The starting design is an 85-residue minibinder that lays its third and fourth helices across loops and short helical stretches of its target, a peptidase S1 domain-containing protein from Actinomycetes.

Target: MRSASPFGTPGVQRTARPTVGAARVGAVFSDNGSGGHFCTASIVDSPGDSVILTAAHCVHGGKGGHESTDLMFVPGYRDGDAPYGEWPITHVVVDKRWVRHSDPNYDVAFADVATVHGRRVGDVFGGNKLGYDRGYRLRVQITGYPASTEQPITCGNDTTRFSAGQLRIECTGFPGGTSGSPWVTDLDRETHIGTVVGVIGGYQTGGATPDVSYSPYFGNGVLDLYRTAVRDEQH

Starting design: MKRSYKATKEDVDRKFEELKRLVAEKPDSPKILEIVEEALDEAQEIEQGPDPTSEIPSAVSFLKVLKELVEGGAKKGVAALLFLV

Folding the sequences together gives this model.
């Protein structure tokens, strides 16, 4: 029997199929390779084709913490394989409000990745377009990597407003490791490129249970972080 | 499919090498999609057979993504993907 939630019917996760859209989403690993993946990131369209998007808590500890180092982005990770390469994260961009206060409204980060075999990560699959100021009620598809499994999961549902700075979505089965999973709207059926309007993060570091997730609202502050990452690509 | 032989991993590997050559030399060739489709069909046959190698599921996934790029006309992405492996 379906839930009578005031937020509508929950979306149910499923294994993401190996599509171009899913391949833009990747697992985040420690560079030493000793641990499993712990977060999710995705490729964002940029002039230098080298920008990825994740949650700030995936790359920086917040108040009293430090920037994480020696991280790898693995697009389209599946069953222990990196069929599209392993991409070192070379530079992260986080908001001062996350660094100073762990502000959940700024639990969002952009990062630059190194080239691999002379290629940029966006050369392979392109990236989703950054969306900002798109409102609070959107139809999105989220795709991410639970830390406990080796295949990506995906779920579609409508978002709702949790607060001025946060969106909320009901999608079952999104546990630890899915932090940073992109919330993609307006997916083009031909190109599989969409508009990313959120990441799992923010309130309760993205959600206290696997069945409800949050995202910082993507407004001008997030756009400014993106612009910083784009400027930094050239260096 | 009109293939008269049982697919092997060597057949799939051979087609990957042909794809790399063809994409480098004749990126507009309609044979690129044909070879991708044949390689995918071969890899899927091996995956569903009695003794798949450990590499075949990854090859199937890779070829599915490559096919999408080729069908979409994303020649830059096709080249980038093939030369990452």
């Amino acid at each position: 029997m379906r839930s009578a939630s005031p937020f509508g019917t929950p979306g149910v996760q499923r294994t993401a199929r190996p599509t171009v859209g899913a391949a833009r989403v990747g697992a985040v690993f420690s560079d030493n390779g000793s641990g499993g993946h712990f977060c999710t990131a995705s490729i964002v369209d940029s002039p230098g084709d080298s920008v990825i998007l994740t949650a700030a808590h995936c790359v920086h500890g917040g108040k009293g913490g430090h920037e994480s180092t020696d991280l790898m982005f693995v697009p389209g990770y599946r069953d222990g394989d990196a069929p599209y390469g392993e991409w070192p994260i070379t530079h992260v961009v986080v908001d001062k409000r996350w660094v100073r206060h762990s502000d959940p409204n700024y639990d969002v980060a952009f990062a630059d990745v190194a080239t691999v075999h002379g290629r940029r990560v966006g050369d392979v699959f392109g990236g989703n377009k950054l969306g900002y100021d798109r409102g609070y009620r959107l139809r999105v598809q989220i795709t991410g990597y639970p830390a406990s499994t080796e295949q990506p999961i995906t779920c579609g549902n409508d978002t709702t407003r949790f607060s001025a700075g946060q969106l909320r979505i009901e999608c079952t089965g999104f546990p630890g490791g899915t932090s940073g999973s992109p919330w993609v709207t307006d997916l083009d059926r031909e190109t599989h490129i969409g508009t990313v309007v959120g990441v799992i993060g923010g309130y309760q570091t993205g959600g206290a249970t696997p069945d409800v997730s949050y995202s910082p609202y993507f407004g001008n502050g997030v756009l400014d972080l993106y612009r910083t990452a784009v400027r930094d690509e050239q260096h | 499919m009109k293939r008269s032989y049982k697919a092997t991993k060597e057949d799939v590997d051979r087609k990957f090498e042909e794809l790399k050559r063809l994409v480098a030399e004749k990126p507009d060739s309609p044979k690129i999609l044909e070879i991708v489709e044949e390689a995918l069909d071969e890899a899927q046959e091996i995956e569903q057979g009695p003794d798949p190698t450990s590499e075949i599921p990854s090859a199937v996934s890779f070829l599915k993504v490559l096919k999408e790029l080729v069908e979409g006309g994303a020649k830059k992405g096709v080249a980038a993907l093939l030369f990452l492996v």

Every structure and outcome here reflects a prediction model's view of the interface, not an experiment. Target residues are marked as such; all others are the binder's.

On helix 3, Val65, Glu68 and Leu69 gather around target Val20. On helix 4, Leu81 and Leu84 rest against target Tyr84. Each swap is made in the working design, the best one so far.

## Gly77→Asn

Problem: Gly77, on helix 4, only grazes target Asp123 and Val124. Which is predicted to bind more tightly, Gly77→Asn or the starting design?

Solution: The variant, which becomes the working design. Asn77 hydrogen-bonds to the backbone of both residues, probably outweighing the loss of Lys76's salt bridge to target Asp123.

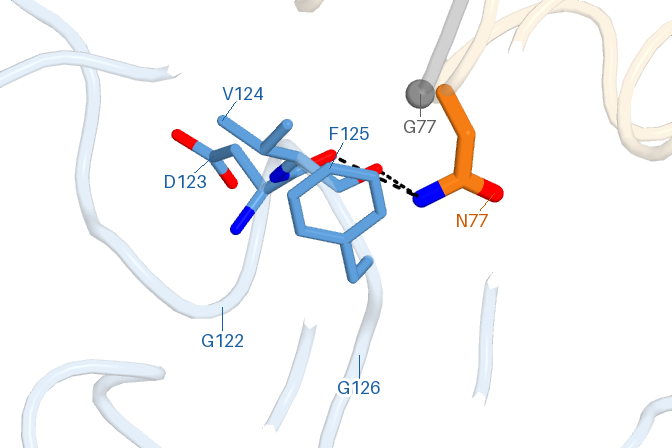
Gly77→Asn beside target Asp123 and Val124, with the old residue gray, the new orange and the target's blue. Throughout, dashed lines are the polar contacts of just the one model drawn; the text counts only contacts that most of the models share.

## Leu69→Trp

Problem: Leu69, on helix 3, leans on target Val20. Would Leu69→Trp leave binding unaffected?

Solution: No, predicted binding drops sharply. The binder cannot be placed reliably, perhaps because tryptophan is too bulky here.

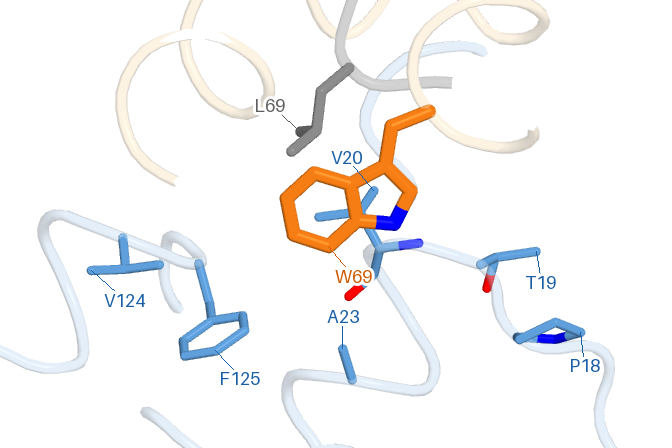
Leu69→Trp near target Val20 and Phe125.

## Glu68→Leu

Problem: Glu68, on helix 3, touches target Thr19 and hydrogen-bonds to target His192 and the backbone of target Val20. Is Glu68→Leu a stronger binder than the working design?

Solution: No, it is predicted to be far weaker, with no dependable placement. Leucine's side chain cannot make those hydrogen bonds, a likely cause.

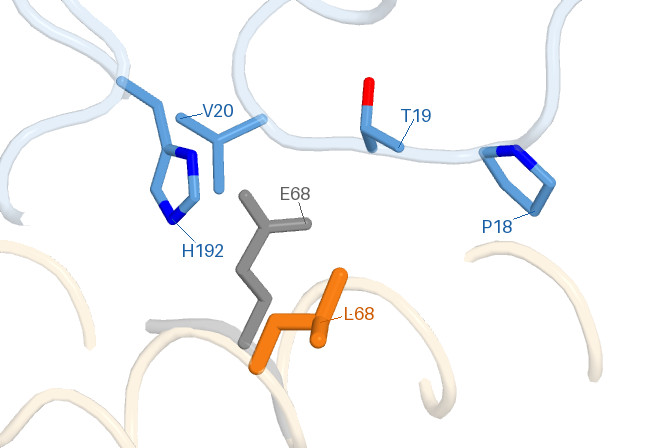
Glu68→Leu near target Val20 and His192.

## Glu68→Thr and Asn77→Ser

Problem: Glu68 bonds to the target backbone at Val20, and Asn77 at target Asp123 and Val124. Claim: with Glu68→Thr and Asn77→Ser, binding stays about equal. True or false?

Solution: False; modelled binding is far worse, and the arrangement is uncertain. Shorter side chains may not reach their partners, but the swaps' effects cannot be separated.

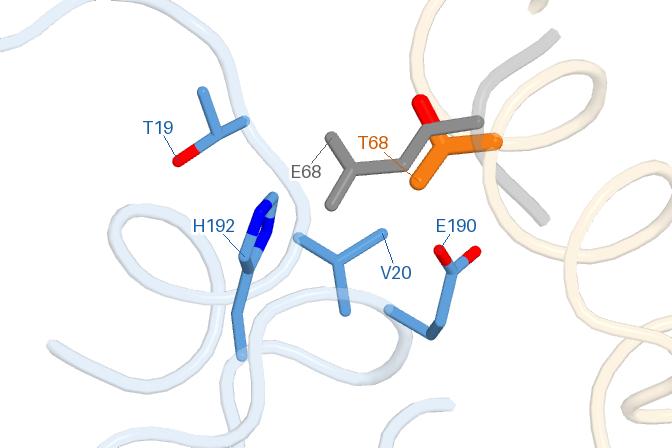
Glu68→Thr near target Thr19, Val20 and His192.

## Gly72→Gln and Ala80→Ser

Problem: Gly72, on helix 3, has no lasting target contact; Ala80, on helix 4, touches target Asp123 and Val124. Which binds more tightly, the working design or one with Gly72→Gln and Ala80→Ser?

Solution: The variant is predicted to, and both swaps carry forward. Gln72 reaches target Glu190 and Thr191, hydrogen-bonding to the former's backbone, while Ser80 keeps alanine's neighbors. The new loop contact may help, though neither swap is tested alone.

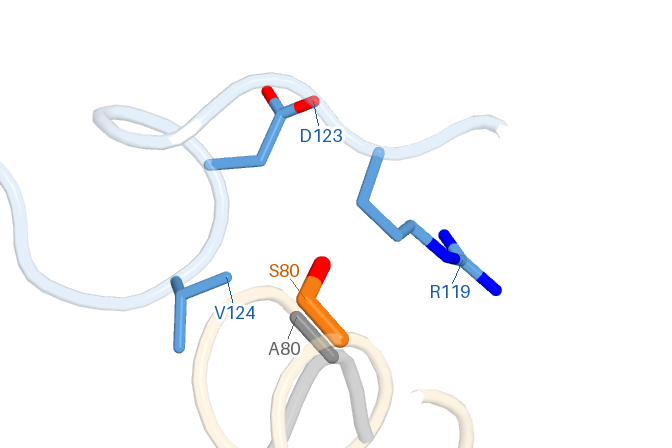
Ala80→Ser beside target Asp123 and Val124.

## Phe62→His

Problem: Phe62, on helix 3, lies against target Pro83 and Tyr84. Would Phe62→His leave binding unaffected?

Solution: No, computed binding drops. His62 keeps both neighbors and hydrogen-bonds to target Pro83's backbone, but Ser58 and Val65 lose contacts. A nonpolar ring seems to seat this helix better.

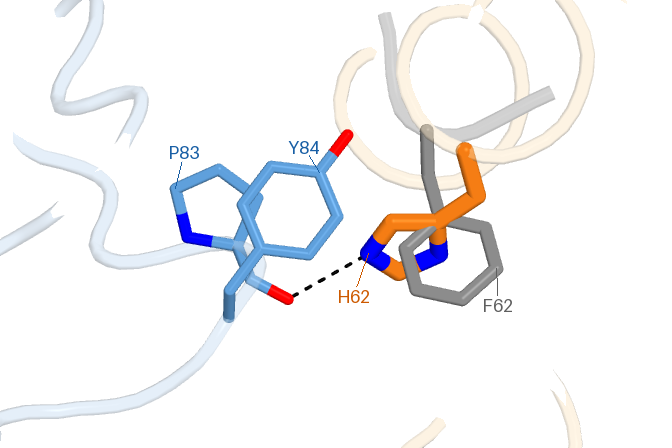
Phe62→His beside target Pro83 and Tyr84.

## Val85→Met

Problem: Val85, the binder's last residue, just brushes target Pro83. Is Val85→Met a stronger binder?

Solution: No, the predictions are equivalent, so valine stays. Met85 finds no steady partner, suggesting that this position contributes little.

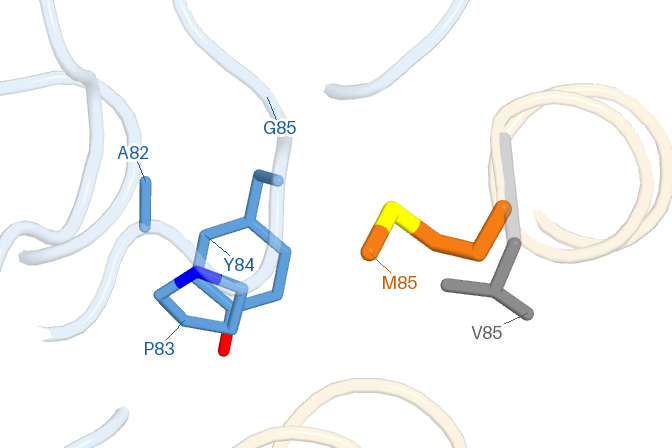
Val85→Met near target Pro83.

## Glu68→Met

Problem: Glu68 hydrogen-bonds to the target's Val20 backbone and His192. Claim: Glu68→Met and the working design bind about equally. True or false?

Solution: False; predicted binding is far worse, and no trustworthy complex emerges. Methionine has similar reach, so the missing ingredient is probably the carboxylate.

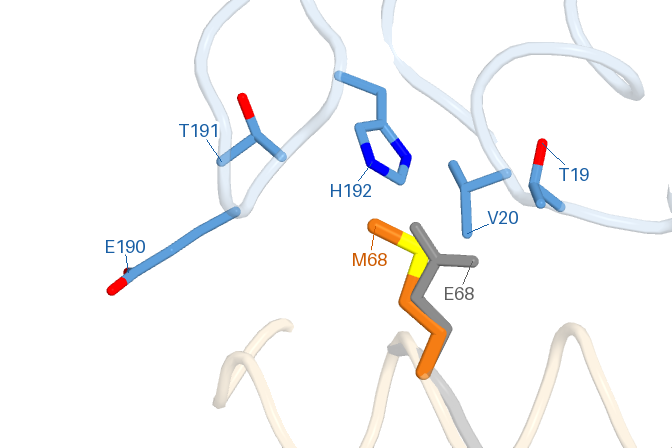
Glu68→Met, laid onto the earlier design's pose, near target Val20 and His192.

## Ser61→Leu

Problem: Ser61, on helix 3, touches target Pro18, and its backbone hydrogen-bonds to target Tyr84. Which binds more tightly, Ser61→Leu or the working design?

Solution: The prediction favors Ser61→Leu, which is kept. Leu61 retains those contacts and adds target Arg78 and Pro83, plausibly burying more nonpolar surface, although Val65 loses touch with target Thr19.

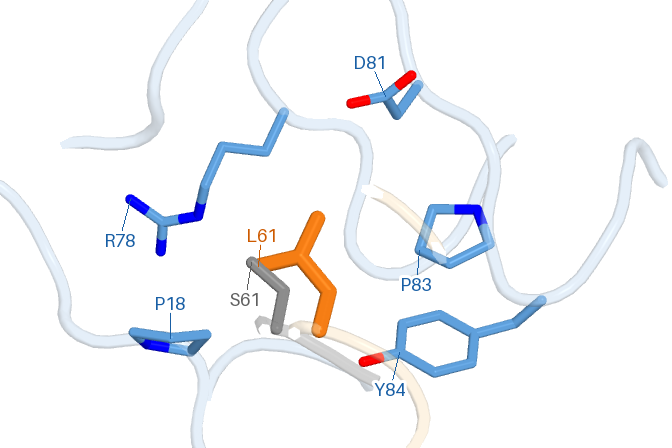
Ser61→Leu among target Pro18, Arg78 and Pro83.

## Ser58→Ala and Glu68→His

Problem: Ser58, on helix 3, hydrogen-bonds to target Asp81, and Glu68 to target Val20 and His192. Would Ser58→Ala with Glu68→His leave binding unaffected?

Solution: No, modelled binding falls steeply. Ala58 and His68 still touch those residues, but the original hydrogen bonds vanish, and His68 bonds to target Glu190's backbone instead. Losing the bond to target Val20 fits the other Glu68 results, though Ser58→Ala may contribute.

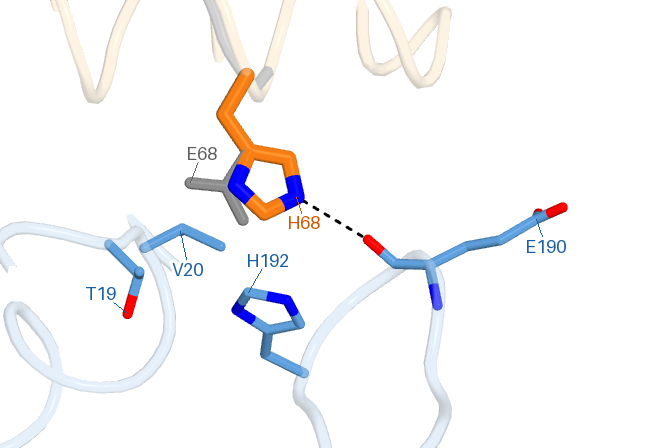
Glu68→His near target Val20, Glu190 and His192.

## Leu84→Tyr

Problem: Leu84, on helix 4, nestles among target Tyr84, Trp87, Val116, Arg119 and Val124. Is Leu84→Tyr a stronger binder?

Solution: No, it is predicted to be far weaker, and its position on the target is unresolved. Tyrosine may overfill this largely nonpolar pocket.

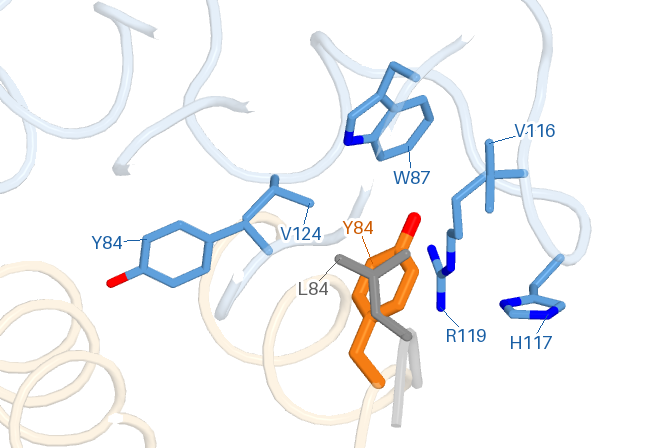
Leu84→Tyr near target Tyr84, Trp87 and Val116.

## Leu69→Ile

Problem: Leu69 touches target Val20. Claim: Leu69→Ile and the working design bind about equally. True or false?

Solution: False; computed binding is worse. Ile69 still touches target Val20, so the contacts do not explain it. Taken with tryptophan, the result suggests that leucine's particular shape matters.

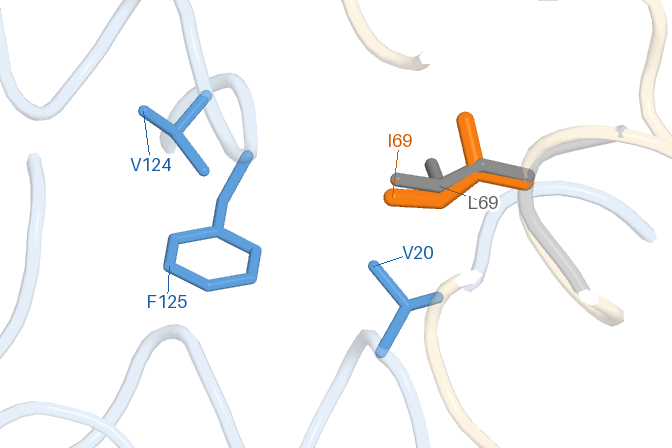
Leu69→Ile beside target Val20.

## Asn77→Gln

Problem: Asn77 hydrogen-bonds to the backbone of target Asp123 and Val124. Which binds more tightly, Asn77→Gln or the working design?

Solution: Neither; they look equivalent in prediction, and asparagine stays. Gln77 shifts the backbone bonds to target Val124 and Phe125, so either amide apparently serves.

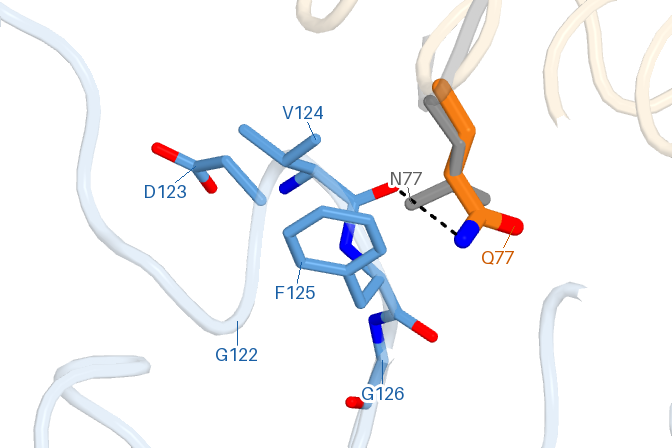
Asn77→Gln beside target Asp123, Val124 and Phe125.

## Val65→Tyr

Problem: Val65, on helix 3, sits between target Val20, Tyr84 and Phe125. Would Val65→Tyr leave binding unaffected?

Solution: No, predicted binding drops greatly, leaving no convincing docked structure. A large ring at this central spot probably forces the surfaces apart.

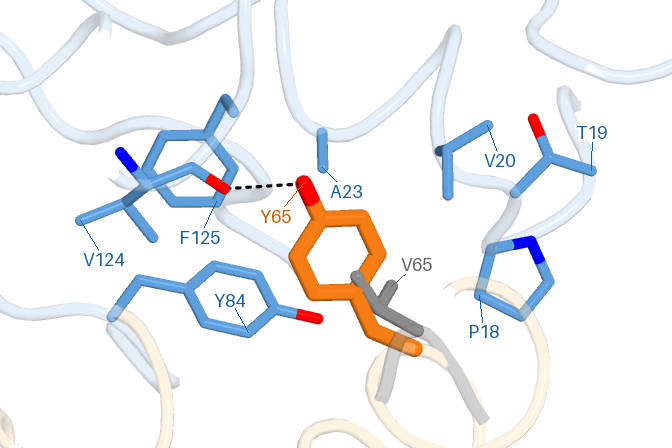
Val65→Tyr among target Val20, Tyr84 and Phe125.

## Pro57→Arg

Problem: Pro57, early in helix 3, makes only glancing contact with target Asp81. Is Pro57→Arg a stronger binder?

Solution: Yes, it is predicted to be stronger and becomes the working design. Arg57 forms a salt bridge with target Asp81, which now hydrogen-bonds to Ser54 instead of Ser58. Charge pairing likely helps, and removing proline may steady the helix. Glu68 loses its bond to target His192, suggesting that bond is dispensable.

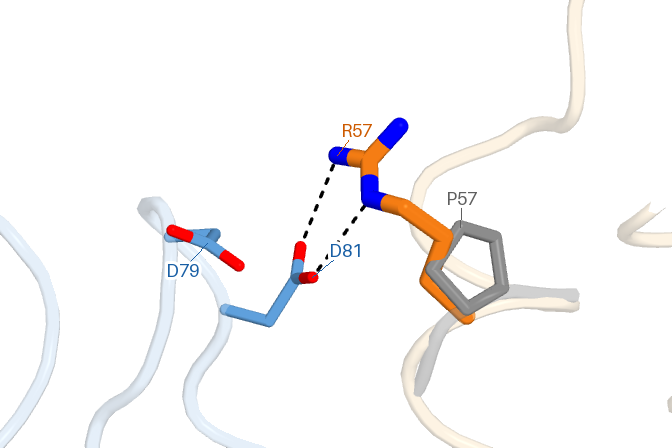
Pro57→Arg near target Asp79 and Asp81.

## Leu84→Thr

Problem: Leu84 contacts target Tyr84, Trp87, Val116 and Arg119. Claim: Leu84→Thr and the working design bind about equally. True or false?

Solution: False; modelled binding is far worse. Thr84's backbone hydrogen-bonds to target His117, but contact with target Tyr84 and Val116 disappears. Threonine seems too small and polar for a pocket where tyrosine seems too large.

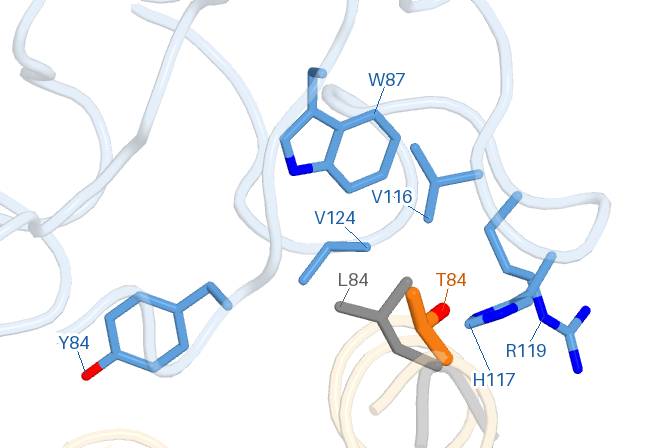
Leu84→Thr near target Trp87, His117 and Arg119.

## What this target wants

The best design combines Pro57→Arg, Ser61→Leu, Gly72→Gln, Gly77→Asn and Ala80→Ser. It is predicted to bind far better than the start, with a confidently modelled interface.

Final design: MKRSYKATKEDVDRKFEELKRLVAEKPDSPKILEIVEEALDEAQEIEQGPDPTSEIRSAVLFLKVLKELVEQGAKKNVASLLFLV

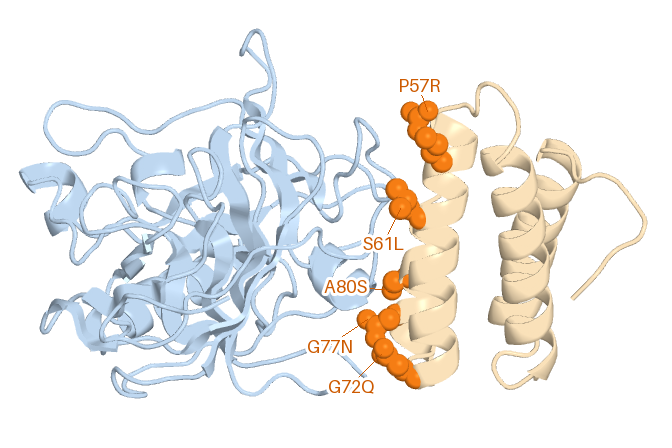
The final complex, target pale blue and binder pale orange, with side chains that differ from the start as orange spheres.

The predictions favor a closely fitted nonpolar center: Val65 and Leu69 against target Val20, Phe62 and Leu81 against target Tyr84, Leu61 by target Pro18 and Pro83, and Leu84 in the pocket beside target Trp87.

Around it, they favor polar side chains that reach the target's backbone: above all glutamate at 68 for target Val20, then an amide at 77 for target Val124, and possibly Gln72, tested only with Ser80, for target Glu190. Arginine at 57 complements target Asp81.

They disfavor large aromatics at binder positions 65, 69 and 84, isoleucine at 69, and every tested replacement of Glu68. They also caution against trading nonpolar fit for a hydrogen bond, as His62 and Thr84 do.